# Nanobody variants against a Bacteroidota DUF1987 domain-containing protein

Target, possibly one domain of the full protein: MEPLYIEGTDESPEIILDKSAGNFEFKGKSLPEDVKAFYNPVLEWLDGYIANPNPDTVVNFRMDYFNSASAKQIMDILTCFEKVYQKGNDVLIRWHFASDDEDMEDAGASYEGIVDLPIELIAY

Starting nanobody: QLQLVESGGGLVQAGGSMRLSCAASGSIAGNIVGWHRQAPGKQRELVAAIFYTLPMYDDSVKGRFTISRDNTKNTVYLQMNSLKVEDTAVYYCARDDDDDLEFAYWGQGTQVTVSS

Backbone model:
Amino acid sequence: MEPLYIEGTDESPEIILDKSAGNFEFKGKSLPEDVKAFYNPVLEWLDGYIANPNPDTVVNFRMDYFNSASAKQIMDILTCFEKVYQKGNDVLIRWHFASDDEDMEDAGASYEGIVDLPIELIAY
Amino acid sequence: QLQLVESGGGLVQAGGSMRLSCAASGSIAGNIVGWHRQAPGKQRELVAAIFYTLPMYDDSVKGRFTISRDNTKNTVYLQMNSLKVEDTAVYYCARDDDDDLEFAYWGQGTQVTVSS
């Protein structure tokens, strides 16, 4: 399957979804004007990935900020990876947060409590 | 058909505290529920939102306001501490639409007045 690359902007994250390279990354700020339109291609790509995933998947979230609508889309993304994990594949979510960003740390902890996925909280 | 009813507003002195409640007539589980406010002559602005256990706040209220929810009562709360005169506004509870992720269901609002 072809990689998906979305260039980051001041209001939308950089996204890398590359099965053959094993590179899954979400980085930056998420407050796009049309959150659903921005994330639909990501969710469509992930639906395809669930059908034939890698045996090991490591996903890096390096978010600086996201609004409430984006929080709901991130939940849908995590649910896609949860389906990969529940099929018997190894999945690890690495949730990066600035050491002085309690809000982003709390966000990662909240998702960890909601989804059945290994989530590693990583301060930088 | 979903109805949202705010309560708990009123008059409070600067530095004081107040708790707003938003009772929903139906389930709000899995939805984003937000508190918005509108001061006279200003546009309505999102103050706080909650999605499952994840709260989100406007910078102007961080550390002073706390949003929480009780799904067994279909109720969302806004605890407001260290109130300032500039917090004076009509406060509205809103829930998102499942289809387009925009706030579509709105309460009537409750007045909060902070006196110096």
């Amino acid at each position: 399957m072809e990689p998906l690359y979305i260039e980051g902007t001041d209001e939308s994250p950089e996204i890398i979804l590359d099965k053959s390279a094993g590179n899954f990354e979400f980085k930056g700020k998420s407050l796009p004007e049309d959150v659903k339109a921005f994330y639909n291609p990501v969710l469509e790509w992930l639906d395809g990935y669930i059908a034939n995933p890698n045996p090991d998947t490591v996903v890096n979230f390096r978010m600086d900020y996201f609004n409430s609508a984006s929080a709901k889309q991130i939940m849908d993304i995590l649910t896609c990876f949860e389906k990969v994990y529940q099929k018997g594949n190894d999945v690890l979510i690495r949730w990066h947060f600035a050491s002085d960003d309690e809000d982003m740390e709390d966000a990662g902890a909240s998702y960890e409590g909601i989804v059945d996925l290994p989530i590693e909280l990583i301060a930088y | 058909q979903l109805q949202l009813v705010e309560s708990g507003g009123g008059l409070v002195q600067a530095g004081g505290s107040m708790r707003l409640s938003c009772a929903a007539s139906g389930s709000i589980a899995g939805n984003i529920v937000g508190w918005h406010r509108q001061a006279p002559g200003k546009q309505r602005e999102l103050v706080a939102a909650i999605f499952y256990t994840l709260p989100m706040y406007d910078d102007s209220v961080k550390g002073r306001f706390t949003i929480s929810r009780d799904n067994t009562k279909n109720t969302v709360y806004l605890q407001m501490n260290s109130l300032k005169v500039e917090d004076t506004a009509v406060y509205y509870c809103a829930r998102d639409d499942d289809d387009d992720l925009e706030f579509a269901y709105w309460g009537q609002g409750t007045q909060v007045t902070v006196s110096s």

The target site was largely helical, with small Ser68 and Ala71 alongside hydrophobic Met75, Tyr111 and Ile114 and charged Lys36, Lys72 and Asp103. The starting nanobody met it with Ile32 in CDR1, Phe51, Tyr52, Leu54 and Met56 in CDR2, and Asp99 and Leu101 in CDR3. Its Asp96 and framework Lys62 formed salt bridges with target Lys72 and Asp103, respectively. Numbering is sequential along each chain and follows no antibody scheme.

All structures and outcomes here were computed predictions, not laboratory measurements. Each mutant was built on, and compared with, the parent sequence, meaning the best nanobody up to that point.

## 1. Phenylalanine in place of Met56

This CDR2 substitution was predicted to improve binding greatly. Methionine had rested against target Ser68 and Ala71; phenylalanine kept both and also reached Phe66 and Asn67, suggesting that a broad, rigid ring covered this surface better. Binder Thr53 also gained a hydrogen bond to target Ser110. The mutant became the parent sequence.

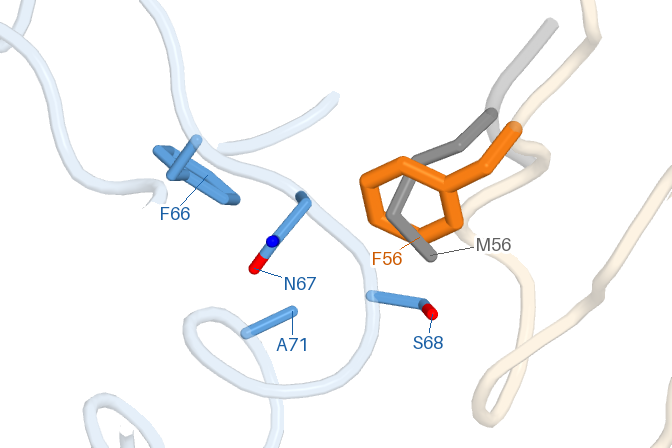
Phenylalanine (orange) in place of Met56 (gray), with target Phe66, Asn67, Ser68 and Ala71 in blue. Each close-up shows one of several predicted models, with close polar atoms joined by dashes; the text goes by what most predictions agree on, which may be fewer bonds.

## 2. Tyrosine in place of Leu101

Expected affinity hardly moved, and leucine stayed in CDR3. Leucine had lain against target Val35, Lys36, Ala69, Lys72 and Gln73. Tyrosine gave up Lys36 and Ala69 but hydrogen-bonded to Gln73 and Asp76, so polar gains may have offset lost packing.

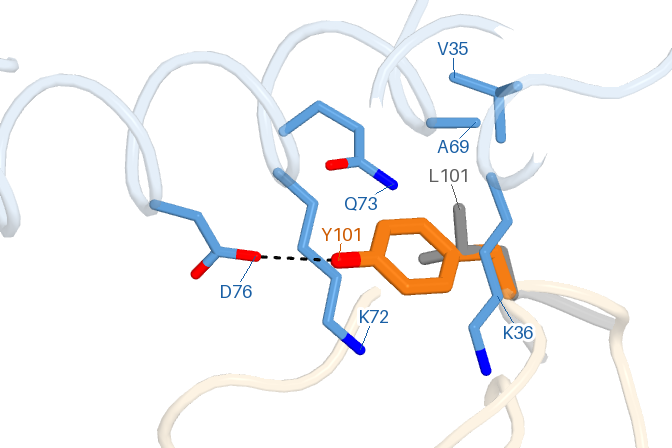
Tyrosine in place of Leu101, with target Val35, Lys36, Ala69, Lys72, Gln73 and Asp76.

## 3. Methionine in place of Phe56, tyrosine in place of Leu101

The modelled interaction got much weaker, and the pair was dropped. Methionine lost target Phe66 and Asn67, while tyrosine lost Val35 and showed none of its earlier hydrogen bonds. Since tyrosine alone had been neutral, and mutant 1 had isolated position 56, removing the phenylalanine was the likely cause.

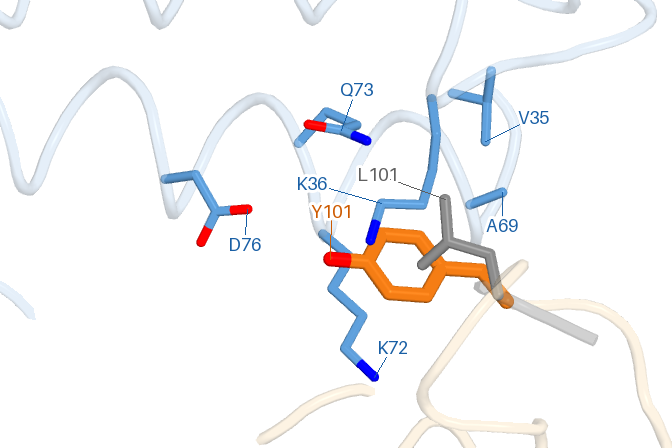
Tyrosine in place of Leu101 in the double mutant, near target Val35, Lys36, Ala69, Lys72, Gln73 and Asp76.

## 4. Asparagine in place of Asp97

Removing this CDR3 charge was predicted to be harmless, without benefit. Aspartate had only grazed target Lys72, and asparagine made no consistent target contact, so there was probably little to lose. Neighbouring binder Asp98 gained a salt bridge to Lys72. The parent sequence was kept.

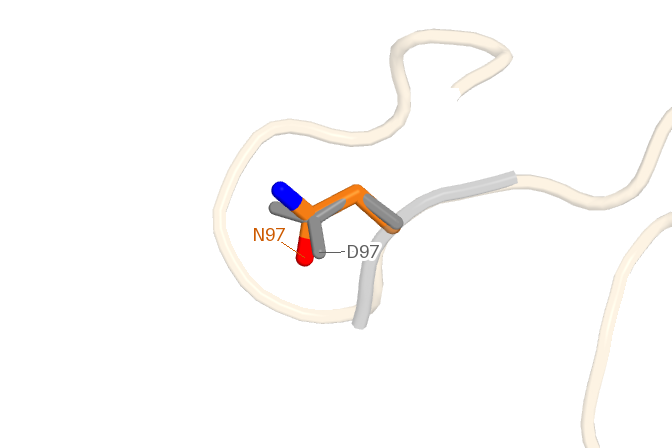
Asparagine in place of Asp97, with no target residue near enough to draw.

## 5. Threonine in place of Asp99

Predicted binding stayed about the same, and Asp99 was retained. Both residues made a backbone hydrogen bond from CDR3 to target Lys36. A main-chain bond need not depend on the side chain, which may explain the tolerance.

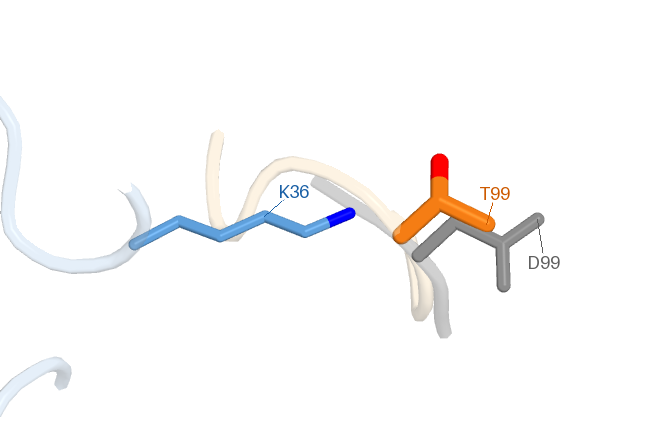
Threonine in place of Asp99, beside target Lys36.

## 6. Glutamate in place of Asp97

The longer acid left the modelled interaction essentially unchanged and was not carried forward. A backbone hydrogen bond to target Lys72 replaced aspartate's marginal contact. Together with mutant 4, this suggested that the side chain here contributed little.

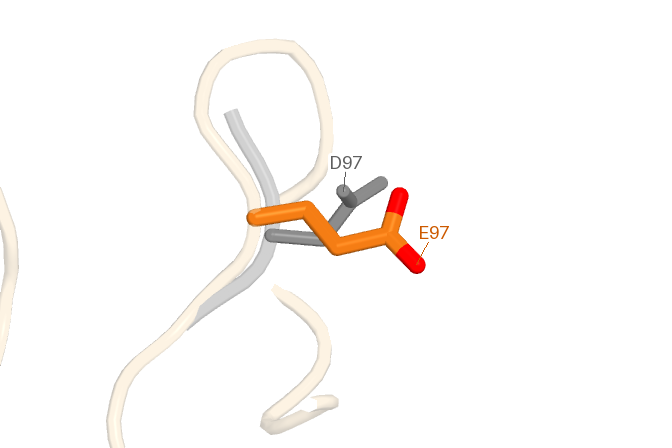
Glutamate in place of Asp97, with no target residue within drawing range.

## 7. Histidine in place of Ile32

This CDR1 substitution was expected to reduce affinity sharply. Isoleucine had nestled against target Ser68 and Lys72; histidine touched Ser68 and hydrogen-bonded to its backbone but left Lys72. The salt bridge from binder Asp96 to Lys72 also disappeared, as did binder Leu101's contact with target Gln73. The polar ring may have fitted poorly enough to unsettle CDR3. Isoleucine stayed.

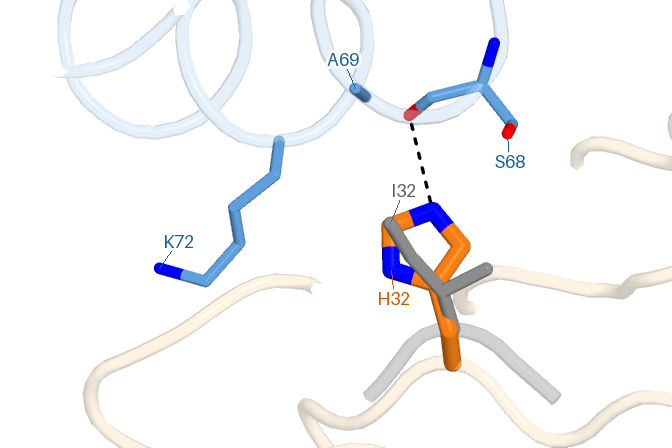
Histidine in place of Ile32, with target Ser68, Ala69 and Lys72.

## 8. Serine in place of Thr53

No appreciable change in affinity was predicted. Serine preserved the hydrogen bond from this CDR2 position to target Ser110. Both side chains carry a hydroxyl, and threonine's extra methyl group appeared dispensable. The parent sequence kept threonine.

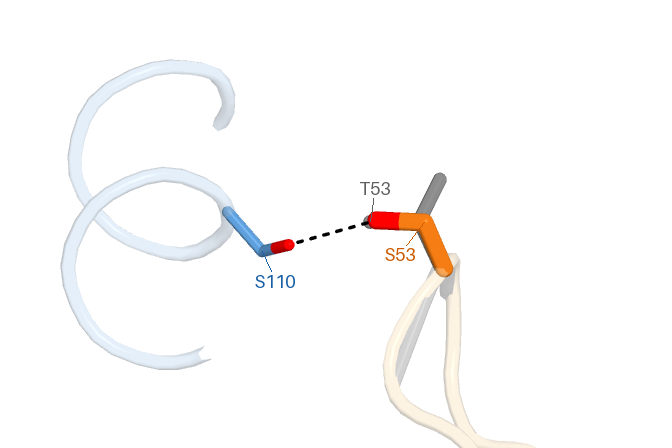
Serine in place of Thr53, beside target Ser110.

## 9. Leucine in place of Phe51

Leucine was predicted to impair binding and was not adopted. The CDR2 phenylalanine had spanned target Ala71, Lys72 and Met75, whereas leucine no longer reached Met75. Though still hydrophobic, it was probably too small to fill the space. A new salt bridge from binder Asp98 to Lys72 did not make up the difference.

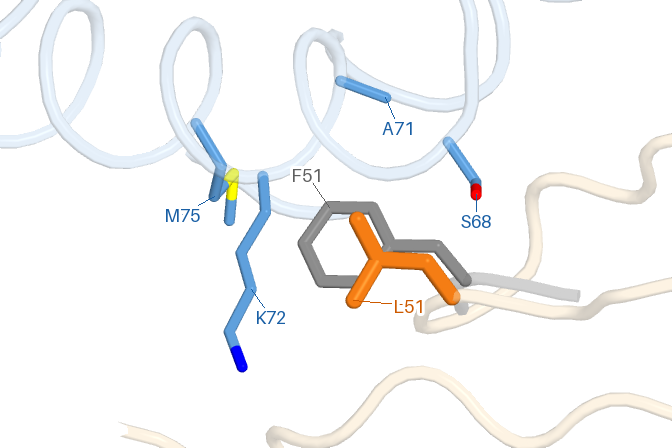
Leucine in place of Phe51, with target Ser68, Ala71, Lys72 and Met75.

## 10. Tryptophan in place of Tyr52, leucine in place of Phe56

Together, these CDR2 substitutions were predicted to be very harmful, and neither was kept. Tryptophan maintained tyrosine's contacts with target Met75 and Ile114. Leucine held on to target Asn67 but lost Phe66, Ser68 and Ala71. That shrinking footprint offered a plausible explanation, but neither substitution was tried alone, so a cost from tryptophan's bulk remained possible.

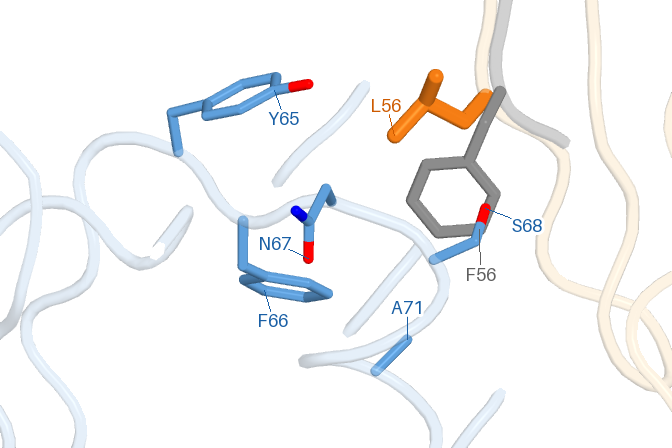
Leucine in place of Phe56, with target Tyr65, Phe66, Asn67, Ser68 and Ala71.

## 11. Glutamine in place of Phe56

With glutamine, the modelled interaction got weaker. It lay against target Asn67 and hydrogen-bonded to Ser68, including its backbone, but lost Phe66 and Ala71. Binder Ile32 meanwhile picked up target Ala69. The hydrogen bonds may have partly compensated for the missing ring, since the penalty was milder than with methionine. Phenylalanine remained.

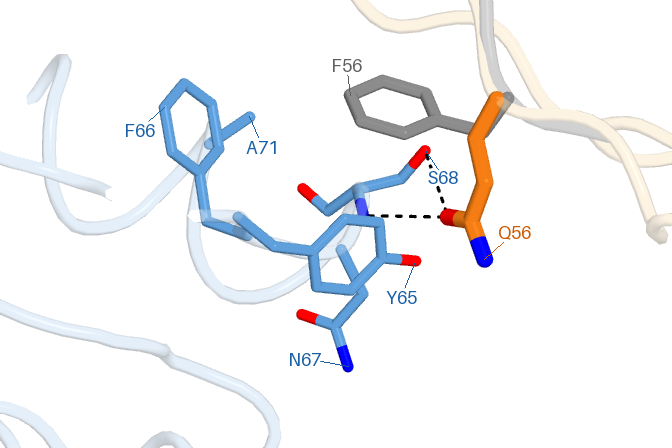
Glutamine in place of Phe56, with target Tyr65, Phe66, Asn67, Ser68 and Ala71.

## 12. Glutamine in place of Ile32

A large reduction in affinity was expected, so the parent sequence stood. Like histidine, glutamine contacted and hydrogen-bonded to target Ser68 while losing Lys72. Both results suggested that nonpolar packing, probably along the lysine's hydrocarbon stem, mattered more here than a polar bond.

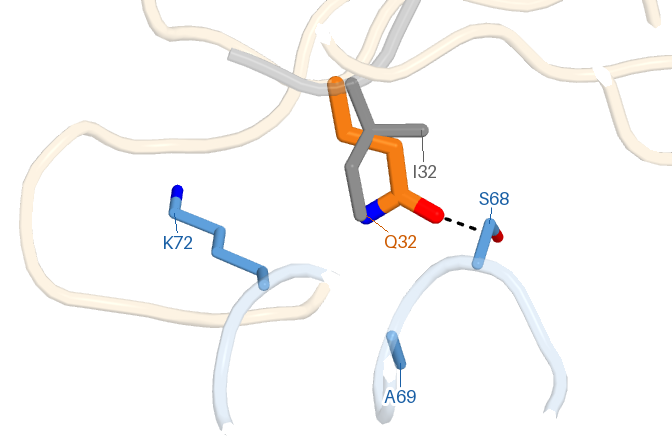
Glutamine in place of Ile32, with target Ser68, Ala69 and Lys72.

## 13. Aspartate in place of Phe51

Aspartate was predicted to impair binding severely and was discarded. The complex could not be modelled reliably, leaving its contacts unknown. A short, charged side chain would presumably be costly to bury where the ring had met target Ala71 and Met75, even with Lys72 nearby.

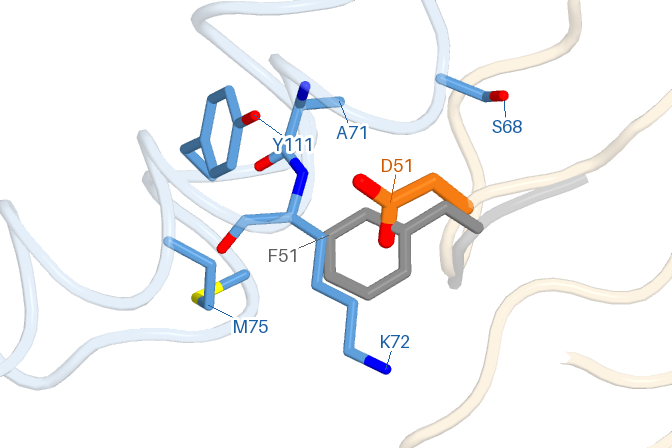
Aspartate in place of Phe51, laid onto the parent's pose, with target Ser68, Ala71, Lys72, Met75 and Tyr111.

## 14. Proline in place of Phe51

The modelled interaction became far weaker, and Phe51 stayed. No dependable binding arrangement emerged, so contacts could not be compared. Proline lacks phenylalanine's reach and restricts the backbone, and may have both removed packing and distorted CDR2.

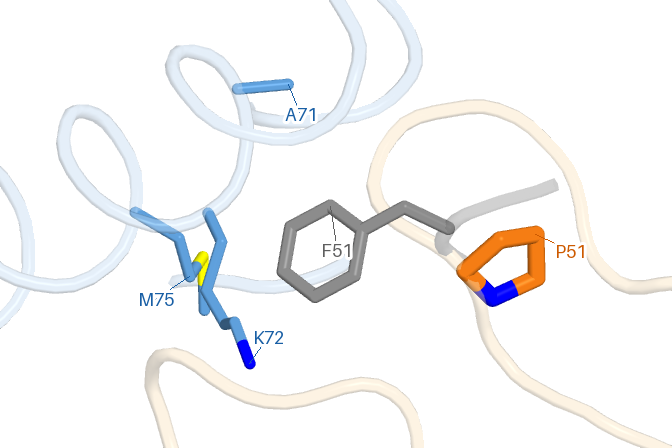
Proline in place of Phe51, with target Ala71, Lys72 and Met75.

## 15. Threonine in place of Asp100

This CDR3 substitution was expected to enhance affinity, and it entered the parent sequence. Old and new residues alike only brushed target Lys36. Elsewhere, binder Asp98 gained a salt bridge to target Lys72, and binder Leu101 lost target Val35. These contacts did not clearly explain the gain, as the same bridge had appeared in mutants 4 and 9 without an improvement.

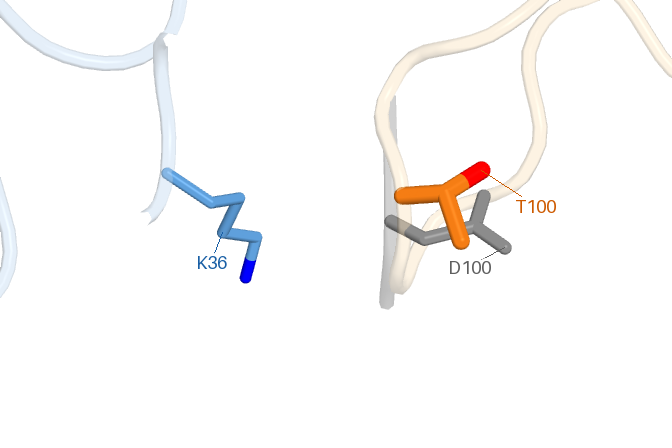
Threonine in place of Asp100, beside target Lys36.

## 16. Aspartate in place of Gly30, leucine in place of Tyr52

The pair was predicted to be helpful, and both were kept. In CDR1, Asp30 made a backbone hydrogen bond to target Lys72, which glycine had scarcely contacted. In CDR2, leucine retained target Met75 and Ile114, suitable partners for an aliphatic side chain.

Binder Ile32 gained target Ala69, and binder Leu101 regained target Val35. Binder Thr53, Leu54 and Asp98 lost their respective links to target Ser110, Phe66 and Lys72. Neither substitution was tried separately, so the gain could not be assigned to either.

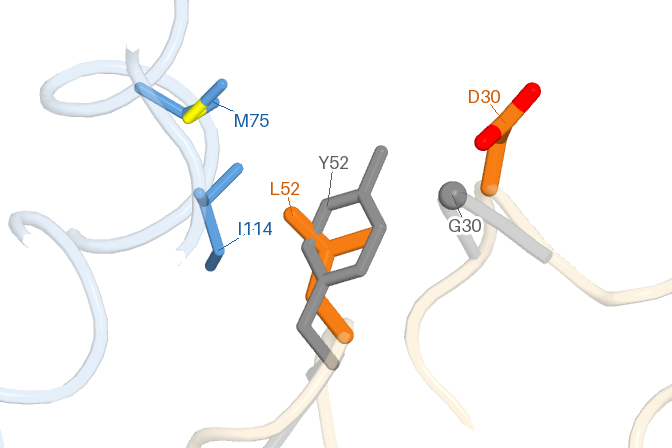
Leucine in place of Tyr52 and aspartate in place of Gly30, with target Met75 and Ile114.

## The resulting nanobody

Mutant 16 was the best design overall, with a confidently modelled interface and far stronger predicted binding than the start. It carried the substitutions to Asp30, Leu52, Phe56 and Thr100.

Final sequence: QLQLVESGGGLVQAGGSMRLSCAASGSIADNIVGWHRQAPGKQRELVAAIFLTLPFYDDSVKGRFTISRDNTKNTVYLQMNSLKVEDTAVYYCARDDDDTLEFAYWGQGTQVTVSS

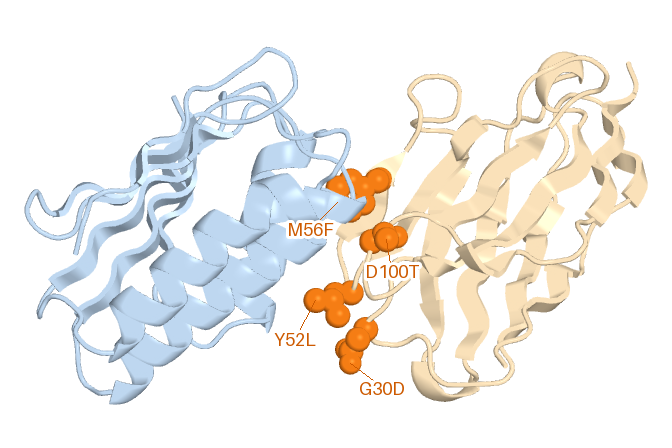
The final complex, with the target pale blue, the nanobody pale orange and side chains differing from the start as orange spheres.

## What this target wants from a binder

The predictions favored well-fitted hydrophobic side chains along the target stretch from Phe66 to Met75. On the binder, that meant phenylalanine at 56 covering target Phe66, Asn67, Ser68 and Ala71, phenylalanine at 51 reaching Met75, and isoleucine at 32 against Ser68 and Lys72.

Around this core, the best model placed binder leucines at 52 (against target Met75 and Ile114), 54 (Ala107, Ser110 and Tyr111) and 101 (Val35, Lys36, Lys72 and Gln73), where tyrosine was also tolerated. Binder Asp96 and Lys62 complemented the charges of target Lys72 and Asp103, although they, like Leu54, were never varied. The predictions also favored binder Thr100, and Asp30 together with Leu52, while positions 53, 97 and 99 were indifferent to the substitutions tried.

They argued against polar replacements for Ile32, against leucine, aspartate or proline at 51, and against giving up the ring at 56. At 32 and 56, new hydrogen bonds did not repay the lost packing in predicted affinity.